# Mutating a nanobody against a barstar domain protein from Blautia

The target is a barstar (barnase inhibitor) domain-containing protein from Blautia.

Target sequence: MQEVYVNGEEFDKAEDVWEYLKEELGLEAGDVGGLYDALTELSDDTKITIDMSQVADDDLLDAMEHMVEVMEEAAGESDYLEVVCIE

Starting nanobody, numbered sequentially like the target: QVQLVETGGGLVQAGGSLRLSCAASGSNIFLYPMGWFRQAPGKEREFVATISIRGRRIYYADSVKGRFTISRDNGKNMVYLQMHSLKPEDTAIYYCAATQGPPSRDESEYDYWGQGTQVTVSS

Backbone model:
């Protein structure tokens, strides 16, 4: 089981979150289409927790919310993926 | 490549209702937040409403709050703008738009645009 925890408090801007996700999930692309494709192709059980509860910056919060919605779309298409959002 | 086509515009009397539709086609269009903008003659284009891909975030311009409702059906790649209590001031060309980023009130954030549909509200 692969577990990824994204604590929004640790990032200054969305680009840093994308770099973190690319490294943790082995993504080739840092856009929403690439994220969706990679997540729907997972073959190992994966849990992603997105913690936005301590994010003060509105632009970062908007970007992380967008990423969460993409992950939730992917989770609807995959038996391997669970997404947990902490707000 | 994303393509957007608006329909449902027309002539309606003040107090009336219209529903605009935006048919979206293209790769992964269900991953794009969508918006409605409008442009009246002689005015700059203005924000009307925007919706995130799953509807967690919905924003309206103050001038349309309580009268307009944005919604989407990702299974049909459709976005809707239900308009009630229409006023002559709502007369404009209405544009559907899509962004690759978060839903935004700023038109410069939208990468894809339809050609628009005319709404005319007579008094």
């Amino acid at each position: 089981m692969q577990e990824v925890y994204v604590n929004g408090e640790e990032f200054d801007k969305a680009e840093d979150v994308w770099e973190y996700l690319k490294e943790e999930l082995g993504l080739e692309a840092g856009d929403v289409g690439g994220l969706y494709d990679a997540l729907t192709e997972l073959s190992d059980d994966t849990k992603i927790t997105i913690d936005m509860s301590q994010v003060a910056d509105d632009d970062l919060l908007d970007a992380m919310e967008h990423m969460v919605e993409v992950m939730e779309e992917a989770a609807g298409e995959s038996d391997y993926l669970e997404v947990v959002c902490i707000e | 490549q994303v393509q957007l086509v608006e329909t449902g515009g027309g002539l309606v009397q003040a107090g009336g209702s219209l529903r605009l539709s935006c048919a979206a086609s293209g790769s992964n269009i269900f991953l794009y937040p969508m918006g409605w903008f409008r442009q009246a003659p002689g005015k700059e284009r203005e924000f009307v409403a925007t919706i995130s891909i799953r509807g967690r975030r919905i924003y309206y311009a103050d001038s349309v709050k309580g009268r307009f409702t944005i919604s989407r059906d990702n299974g049909k790649n459709m976005v809707y703008l239900q308009m009630h209590s229409l006023k002559p001031e709502d007369t404009a060309i209405y544009y559907c738009a899509a962004t690759q980023g978060p839903p935004s009130r700023d038109e410069s954030e939208y990468d894809y645009w339809g050609q628009g549909t005319q709404v005319t509200v007579s008094s």

Every structure and binding outcome described here comes from computational prediction rather than measurement.

## 1. Leu31→Trp + Arg54→Lys + Arg56→Tyr

In the nanobody's CDR1 loop, Leu31 rests against target Val32, Tyr36, Val70 and Glu73. In CDR2, Arg54 forms salt bridges with target Glu72 and Glu73, and Arg56 with Glu72 and Glu87. Both arginines also hydrogen-bond to target Glu69 through backbone atoms.

This variant is predicted to bind far worse than the starting design, which remains the running best. No reliable binding arrangement emerges. Tryptophan may crowd the leucine's site, lysine offers fewer hydrogen bonds than arginine, and tyrosine removes a positive charge.

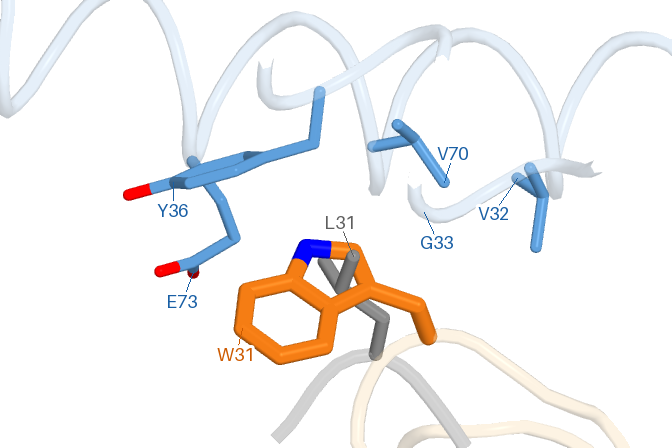
Leu31→Trp near target Val32, Tyr36, Val70 and Glu73, with the old side chain gray, the new one orange and target residues blue. The close-ups each come from a single predicted structure, whose polar contacts are dashed; the description keeps to bonds found in a majority of the models.

## 2. Phe30→Lys + Leu31→Ile + Gln100→Leu

Phe30 and Leu31 of CDR1 both lie against target Tyr36, while Gln100 of CDR3 grazes target Val32 and His66.

I read this prediction as a loss for binding, so the running best stands. Lys30 hydrogen-bonds to target Tyr36 and pairs with Glu77, and Leu100 makes a backbone hydrogen bond to target His66. However, Ile31 keeps only Tyr36, and the nanobody's Ile53 trades target Val70 for Glu73. The lost hydrophobic contact may outweigh the new polar bonds.

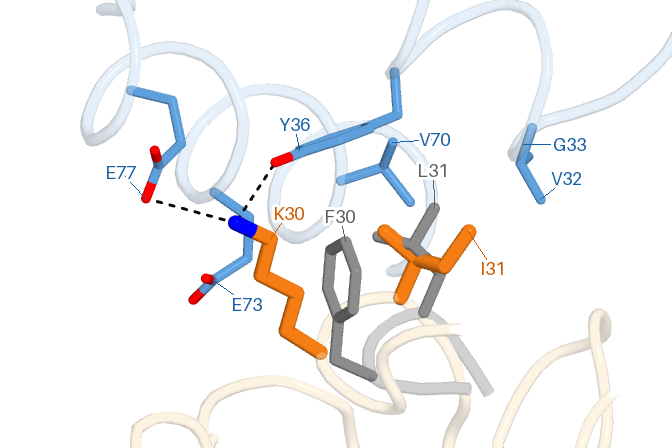
Leu31→Ile and Phe30→Lys with target Val32, Tyr36, Val70, Glu73 and Glu77.

## 3. Pro33→Ser + Gly101→Phe + Ser108→Glu

Pro33 of CDR1 sits against target His66. In CDR3, Gly101 only brushes that histidine, and Ser108 has no lasting target contact.

In the computational screen, these mutations are predicted to strengthen binding, and all three enter the running best. Ser33 and Phe101 touch target His66 only lightly, and Glu108 stays clear. The nanobody's Ile53 gains contact with His66 but loses target Val70 and a backbone hydrogen bond to Glu69. These contacts do not readily explain the gain.

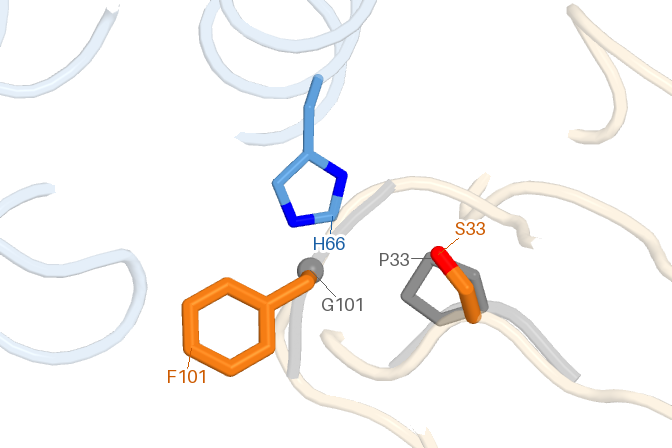
Pro33→Ser and Gly101→Phe beside target His66.

## 4. Phe30→Asn + Leu31→Met + Arg54→Leu

Phe30 and Leu31 cover target Tyr36, while Arg54 pairs with target Glu72 and Glu73.

The predicted consequence is that binding worsens sharply, and candidate 3 remains the running best. The model cannot place this variant with confidence. Leucine cannot form salt bridges and asparagine offers little hydrophobic surface, so two parts of the interface may weaken together.

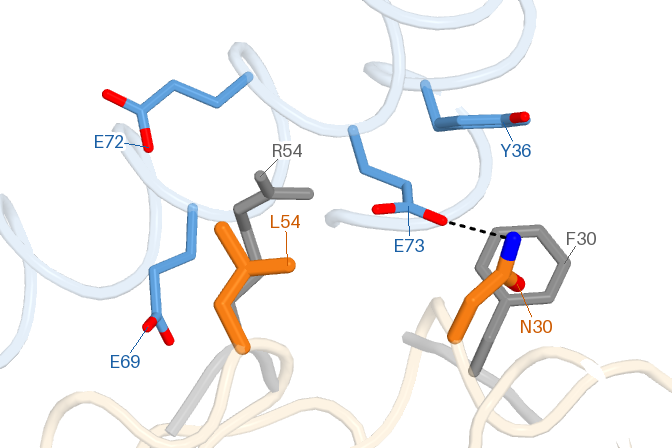
Arg54→Leu and Phe30→Asn with target Tyr36, Glu69, Glu72 and Glu73.

## 5. Leu31→Trp + Ser52→Glu + Gly55→Tyr

Leu31 occupies the patch around target Val32 and Val70. In CDR2, Ser52 hydrogen-bonds to target Glu69, which Gly55 skims.

The predicted binding outlook is strongly negative, and the mutations are dropped. No dependable complex appears. Glu52 would put a negative charge beside target Glu69, and both new aromatic rings may need more room than is available.

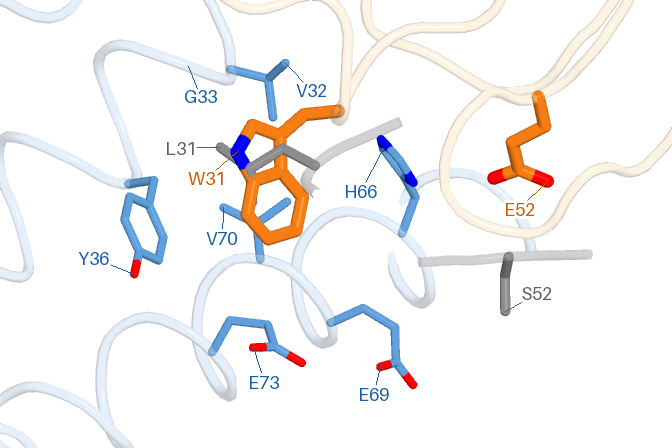
Leu31→Trp and Ser52→Glu with target Val32, Tyr36, Glu69, Val70 and Glu73.

## 6. Leu31→Ile + Arg56→Gly + Phe101→Tyr

Leu31 supplies hydrophobic contact around target Val32, Arg56 pairs with target Glu72 and Glu87, and Phe101 grazes target His66.

As modeled, this combination appears to impair binding severely and is set aside. Its position on the target is uncertain. Candidate 2 still docked with Ile31, so suspicion falls more on Gly56, which removes salt bridges and may loosen the loop.

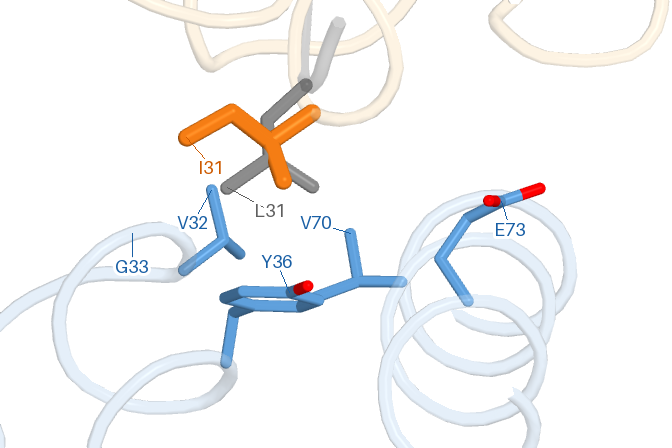
Leu31→Ile with target Val32, Tyr36, Val70 and Glu73.

## 7. Ser52→Thr + Ile53→Thr + Arg54→Ser

These consecutive CDR2 residues all meet target Glu69. Ile53 also leans on target His66, and Arg54 reaches target Glu72 and Glu73.

For this variant, the interface is predicted to be far weaker, leaving the running best unchanged. No clear docking arrangement results. Small hydroxyl-bearing side chains probably replace neither isoleucine's hydrophobic surface nor arginine's reach and charge.

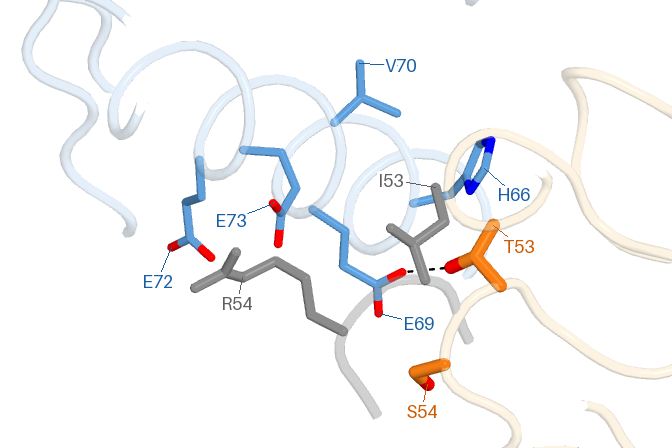
Ile53→Thr and Arg54→Ser with target His66, Glu69, Glu72 and Glu73.

## 8. Tyr32→Asn + Ile53→Trp + Phe101→Gly

Tyr32 of CDR1 makes no persistent target contact. Ile53 lies against target His66 and Glu69, and Phe101 brushes His66.

To my eye, the prediction shows a large loss for binding, and nothing is kept. The complex is poorly defined. The starting design docks with Gly101, so a likelier problem is forcing tryptophan against the target helix at position 53.

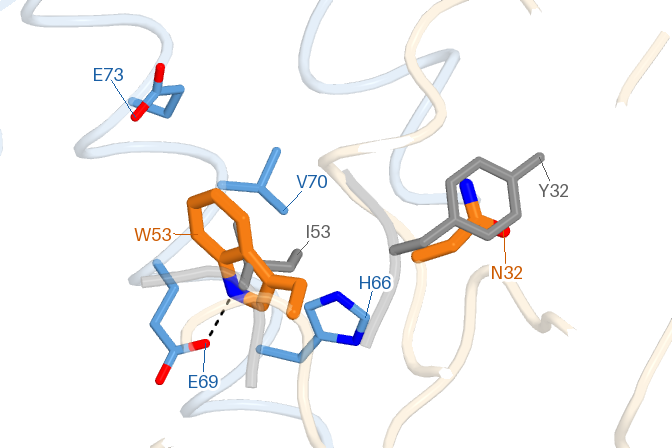
Ile53→Trp and Tyr32→Asn with target His66, Glu69, Val70 and Glu73.

## 9. Ile53→Tyr + Arg54→Ser + Phe101→Gly

Ile53 and Phe101 both adjoin target His66, while Arg54 supplies salt bridges to target Glu72 and Glu73.

The screen predicts greatly weakened binding, so candidate 3 holds its place. No trustworthy placement is found. Tyrosine may be too large for the isoleucine's site, and serine leaves the glutamates without the arginine's positive charge.

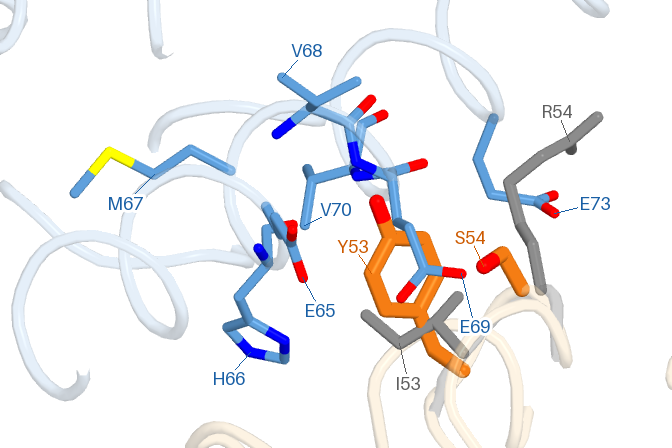
Ile53→Tyr and Arg54→Ser, laid onto the earlier design's pose, with target His66, Glu69, Val70 and Glu73.

## 10. Asn28→Gly + Ile53→Trp + Arg54→Ser

Asn28 of CDR1 has no stable target contact, whereas Ile53 and Arg54 lie along the target helix from His66 to Glu73.

Here the computed consequence is much worse binding, and the candidate is discarded. Its binding mode is unresolved. As in candidate 9, added bulk at 53 accompanies lost charge at 54, so their effects cannot be separated.

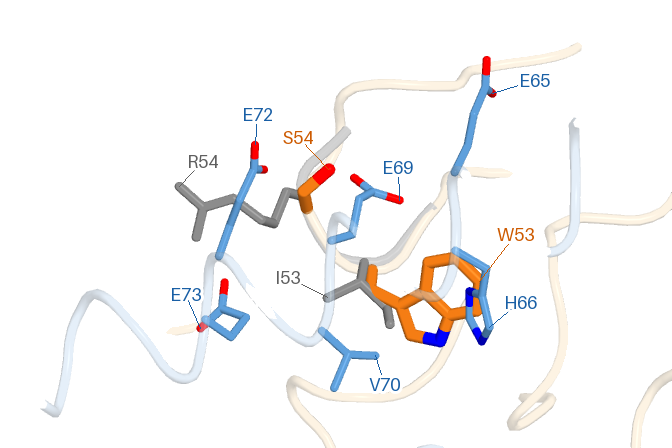
Ile53→Trp and Arg54→Ser, laid onto the earlier design's pose, with target His66, Glu69, Glu72 and Glu73.

## 11. Ile53→Arg + Arg56→Tyr + Pro102→Tyr

Ile53 touches target His66 and Glu69, and Arg56 pairs with target Glu72 and Glu87. Pro102 of CDR3 nestles against target Asp62 and His66.

The outlook for binding is very poor by prediction, and the running best stays. The model settles on no convincing complex. Moving the arginine from 56 to 53 preserves net charge, which suggests that placement matters too, although losing the rigid proline could also be responsible.

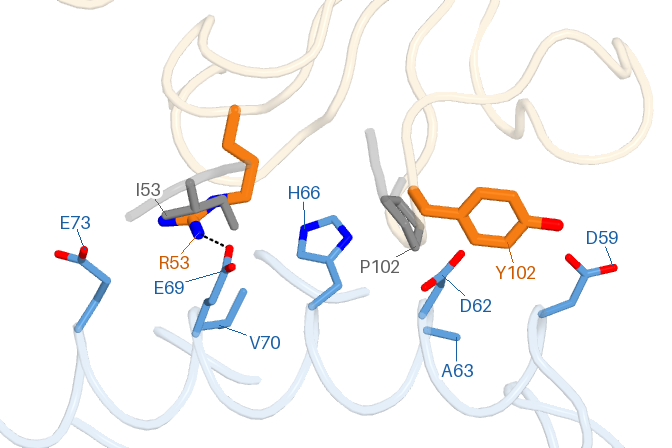
Ile53→Arg and Pro102→Tyr with target Asp62, His66 and Glu69.

## 12. Arg56→Met + Gln100→Tyr + Pro102→Val

Arg56 bridges target Glu72 and Glu87. In the running best, Gln100 has a backbone hydrogen bond to target His66, which Pro102 also contacts.

This modeled variant appears to bind much less well and is not carried forward. It cannot be positioned reliably. Methionine has length but no charge, while the other two mutations may reshape CDR3 where it meets the histidine.

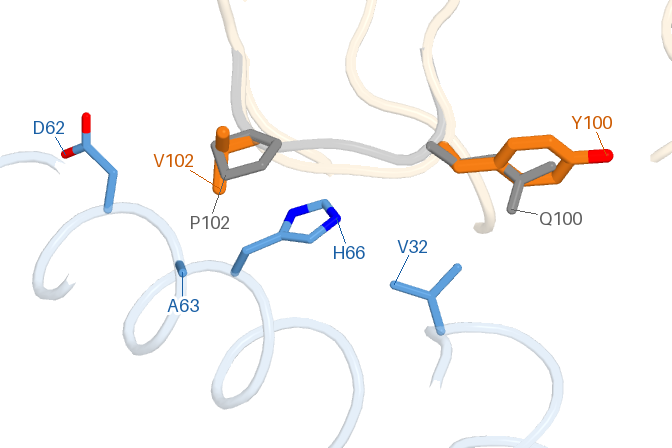
Gln100→Tyr and Pro102→Val, laid onto the earlier design's pose, with target Val32, Asp62 and His66.

## 13. Ile53→Val + Gly55→Lys + Phe101→Met

Ile53 rests on target His66 and Glu69. Gly55 lightly touches Glu69, as Phe101 does His66.

For this variant, predicted binding falls steeply, so the running best is retained. No credible complex emerges, even though valine is a conservative replacement and lysine suits an acidic surface. The CDR2 turn may need glycine's backbone freedom, but the contacts leave the cause open.

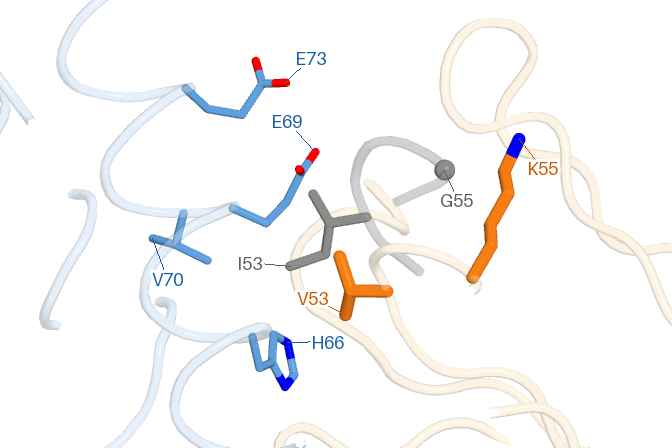
Ile53→Val and Gly55→Lys with target His66, Glu69, Val70 and Glu73.

## 14. Phe30→Trp + Ser52→Pro + Arg54→Ala

Phe30 meets target Tyr36, Ser52 hydrogen-bonds to target Glu69, and Arg54 engages target Glu72 and Glu73.

As I see the prediction, this is a major loss for binding, and it is left behind. The docking is again ambiguous. Alanine removes the arginine's salt bridges, and proline may distort the CDR2 backbone.

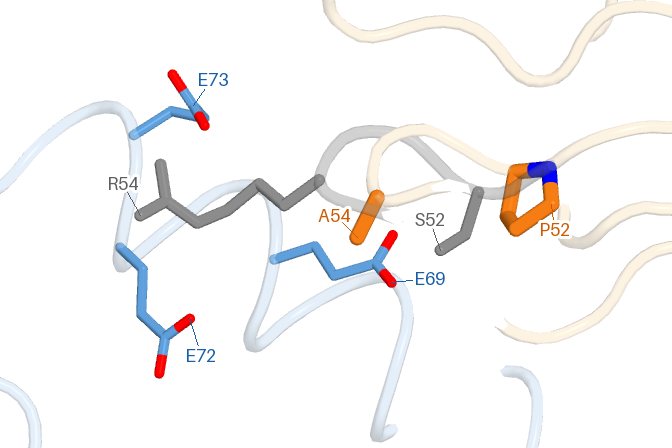
Arg54→Ala and Ser52→Pro with target Glu69, Glu72 and Glu73.

## 15. Arg54→Tyr + Gln100→Trp + Phe101→Gly

Arg54 lies among target Glu69, Glu72 and Glu73, while Gln100 and Phe101 border target His66.

In the screen, these mutations are predicted to weaken binding drastically, and none is adopted. The model finds no well-supported arrangement. Tyrosine can hydrogen-bond but cannot balance the glutamates' charge, and tryptophan may be too bulky at 100.

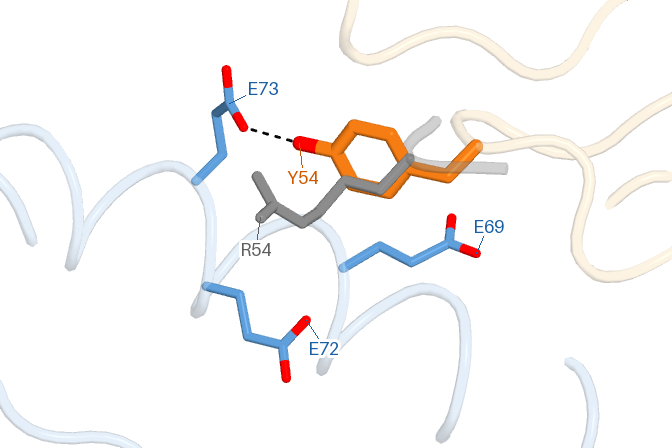
Arg54→Tyr with target Glu69, Glu72 and Glu73.

## 16. Asn28→Glu + Tyr32→Leu + Gln100→Glu

Neither Asn28 nor Tyr32 holds a steady target contact. Gln100 makes its backbone hydrogen bond to target His66.

The predicted consequence is that binding improves, and this candidate becomes the running best. Glu100 keeps the hydrogen bond, while Glu28 and Leu32 remain without lasting contacts. Contact with target Glu73 passes from the nanobody's Leu31 to Phe30. CDR1 may have settled differently, but the contacts offer no clear explanation.

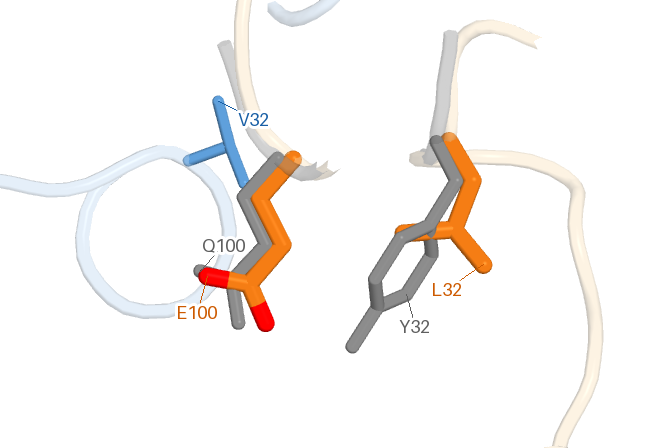
Gln100→Glu and Tyr32→Leu near target Val32.

## 17. Ile29→Val + Ser52→Gly + Arg105→Ser

Ile29 of CDR1 and Arg105 of CDR3 have no consistent target contact, while Ser52 hydrogen-bonds to target Glu69.

The predicted binding outlook is positive relative to candidate 16, so all three mutations join the running best. Val29 and Ser105 stay clear of the target. Gly52 gives up the hydrogen bond, but the nanobody's Arg57 now lies against target Glu65 and Glu69, perhaps because removing the serine side chain makes room. This may offset the costs: Arg56 leaves target Glu69, Leu31 leaves target Val70, and Glu28 approaches the like-charged target Asp37.

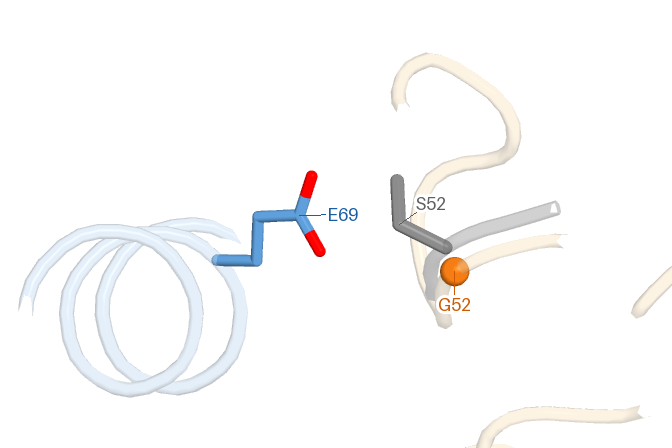
Ser52→Gly beside target Glu69.

## What this target wants from a binder

The best design overall is candidate 17, which combines the mutations of candidates 3, 16 and 17. It has a confidently modeled interface and is predicted to bind far better than the starting design.

Final sequence: QVQLVETGGGLVQAGGSLRLSCAASGSEVFLLSMGWFRQAPGKEREFVATIGIRGRRIYYADSVKGRFTISRDNGKNMVYLQMHSLKPEDTAIYYCAATEFPPSSDEEEYDYWGQGTQVTVSS

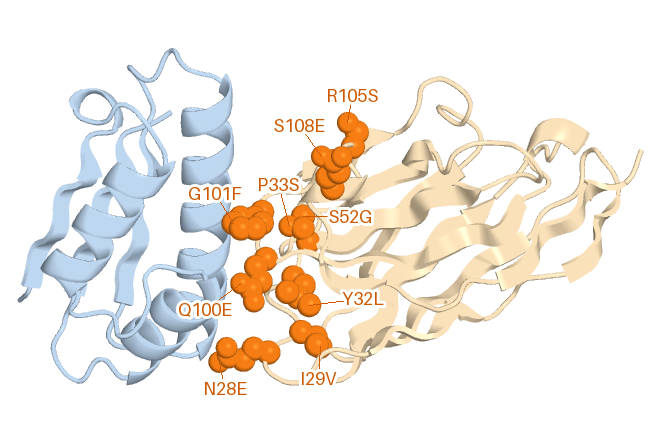
The whole final complex, with the target pale blue, the binder pale orange and side chains that differ from the start as orange spheres.

Mutations always come in groups here, so each positional preference is an inference. The predictions favor CDR2 arginines facing the target's acidic helix. In the final model, Arg54 pairs with target Glu72 and Glu73, Arg56 with Glu72, and Arg57 with Asp62 and Glu65. Every candidate that replaces Arg54 or Arg56 fares far worse.

They also favor keeping the hydrophobic contacts: Phe30 on target Tyr36, Leu31 on Val32 and Tyr36, Ile53 on Glu69 and Val70, and Pro102 on Asp62 and His66. Position 52 seems to need a very small residue, glycine or serine, and position 55 is best left as glycine. At 100, glutamate or glutamine accompanies better results than large hydrophobic residues.

The predictions argue against aromatic bulk at 31 and 53 and against removing the CDR2 charges. They do not simply reward positive charge, since the final design carries Glu28 near target Asp37 and Glu100 near target Asp31. What they favor is preserving the main contacts while varying residues with little or no direct contact around them.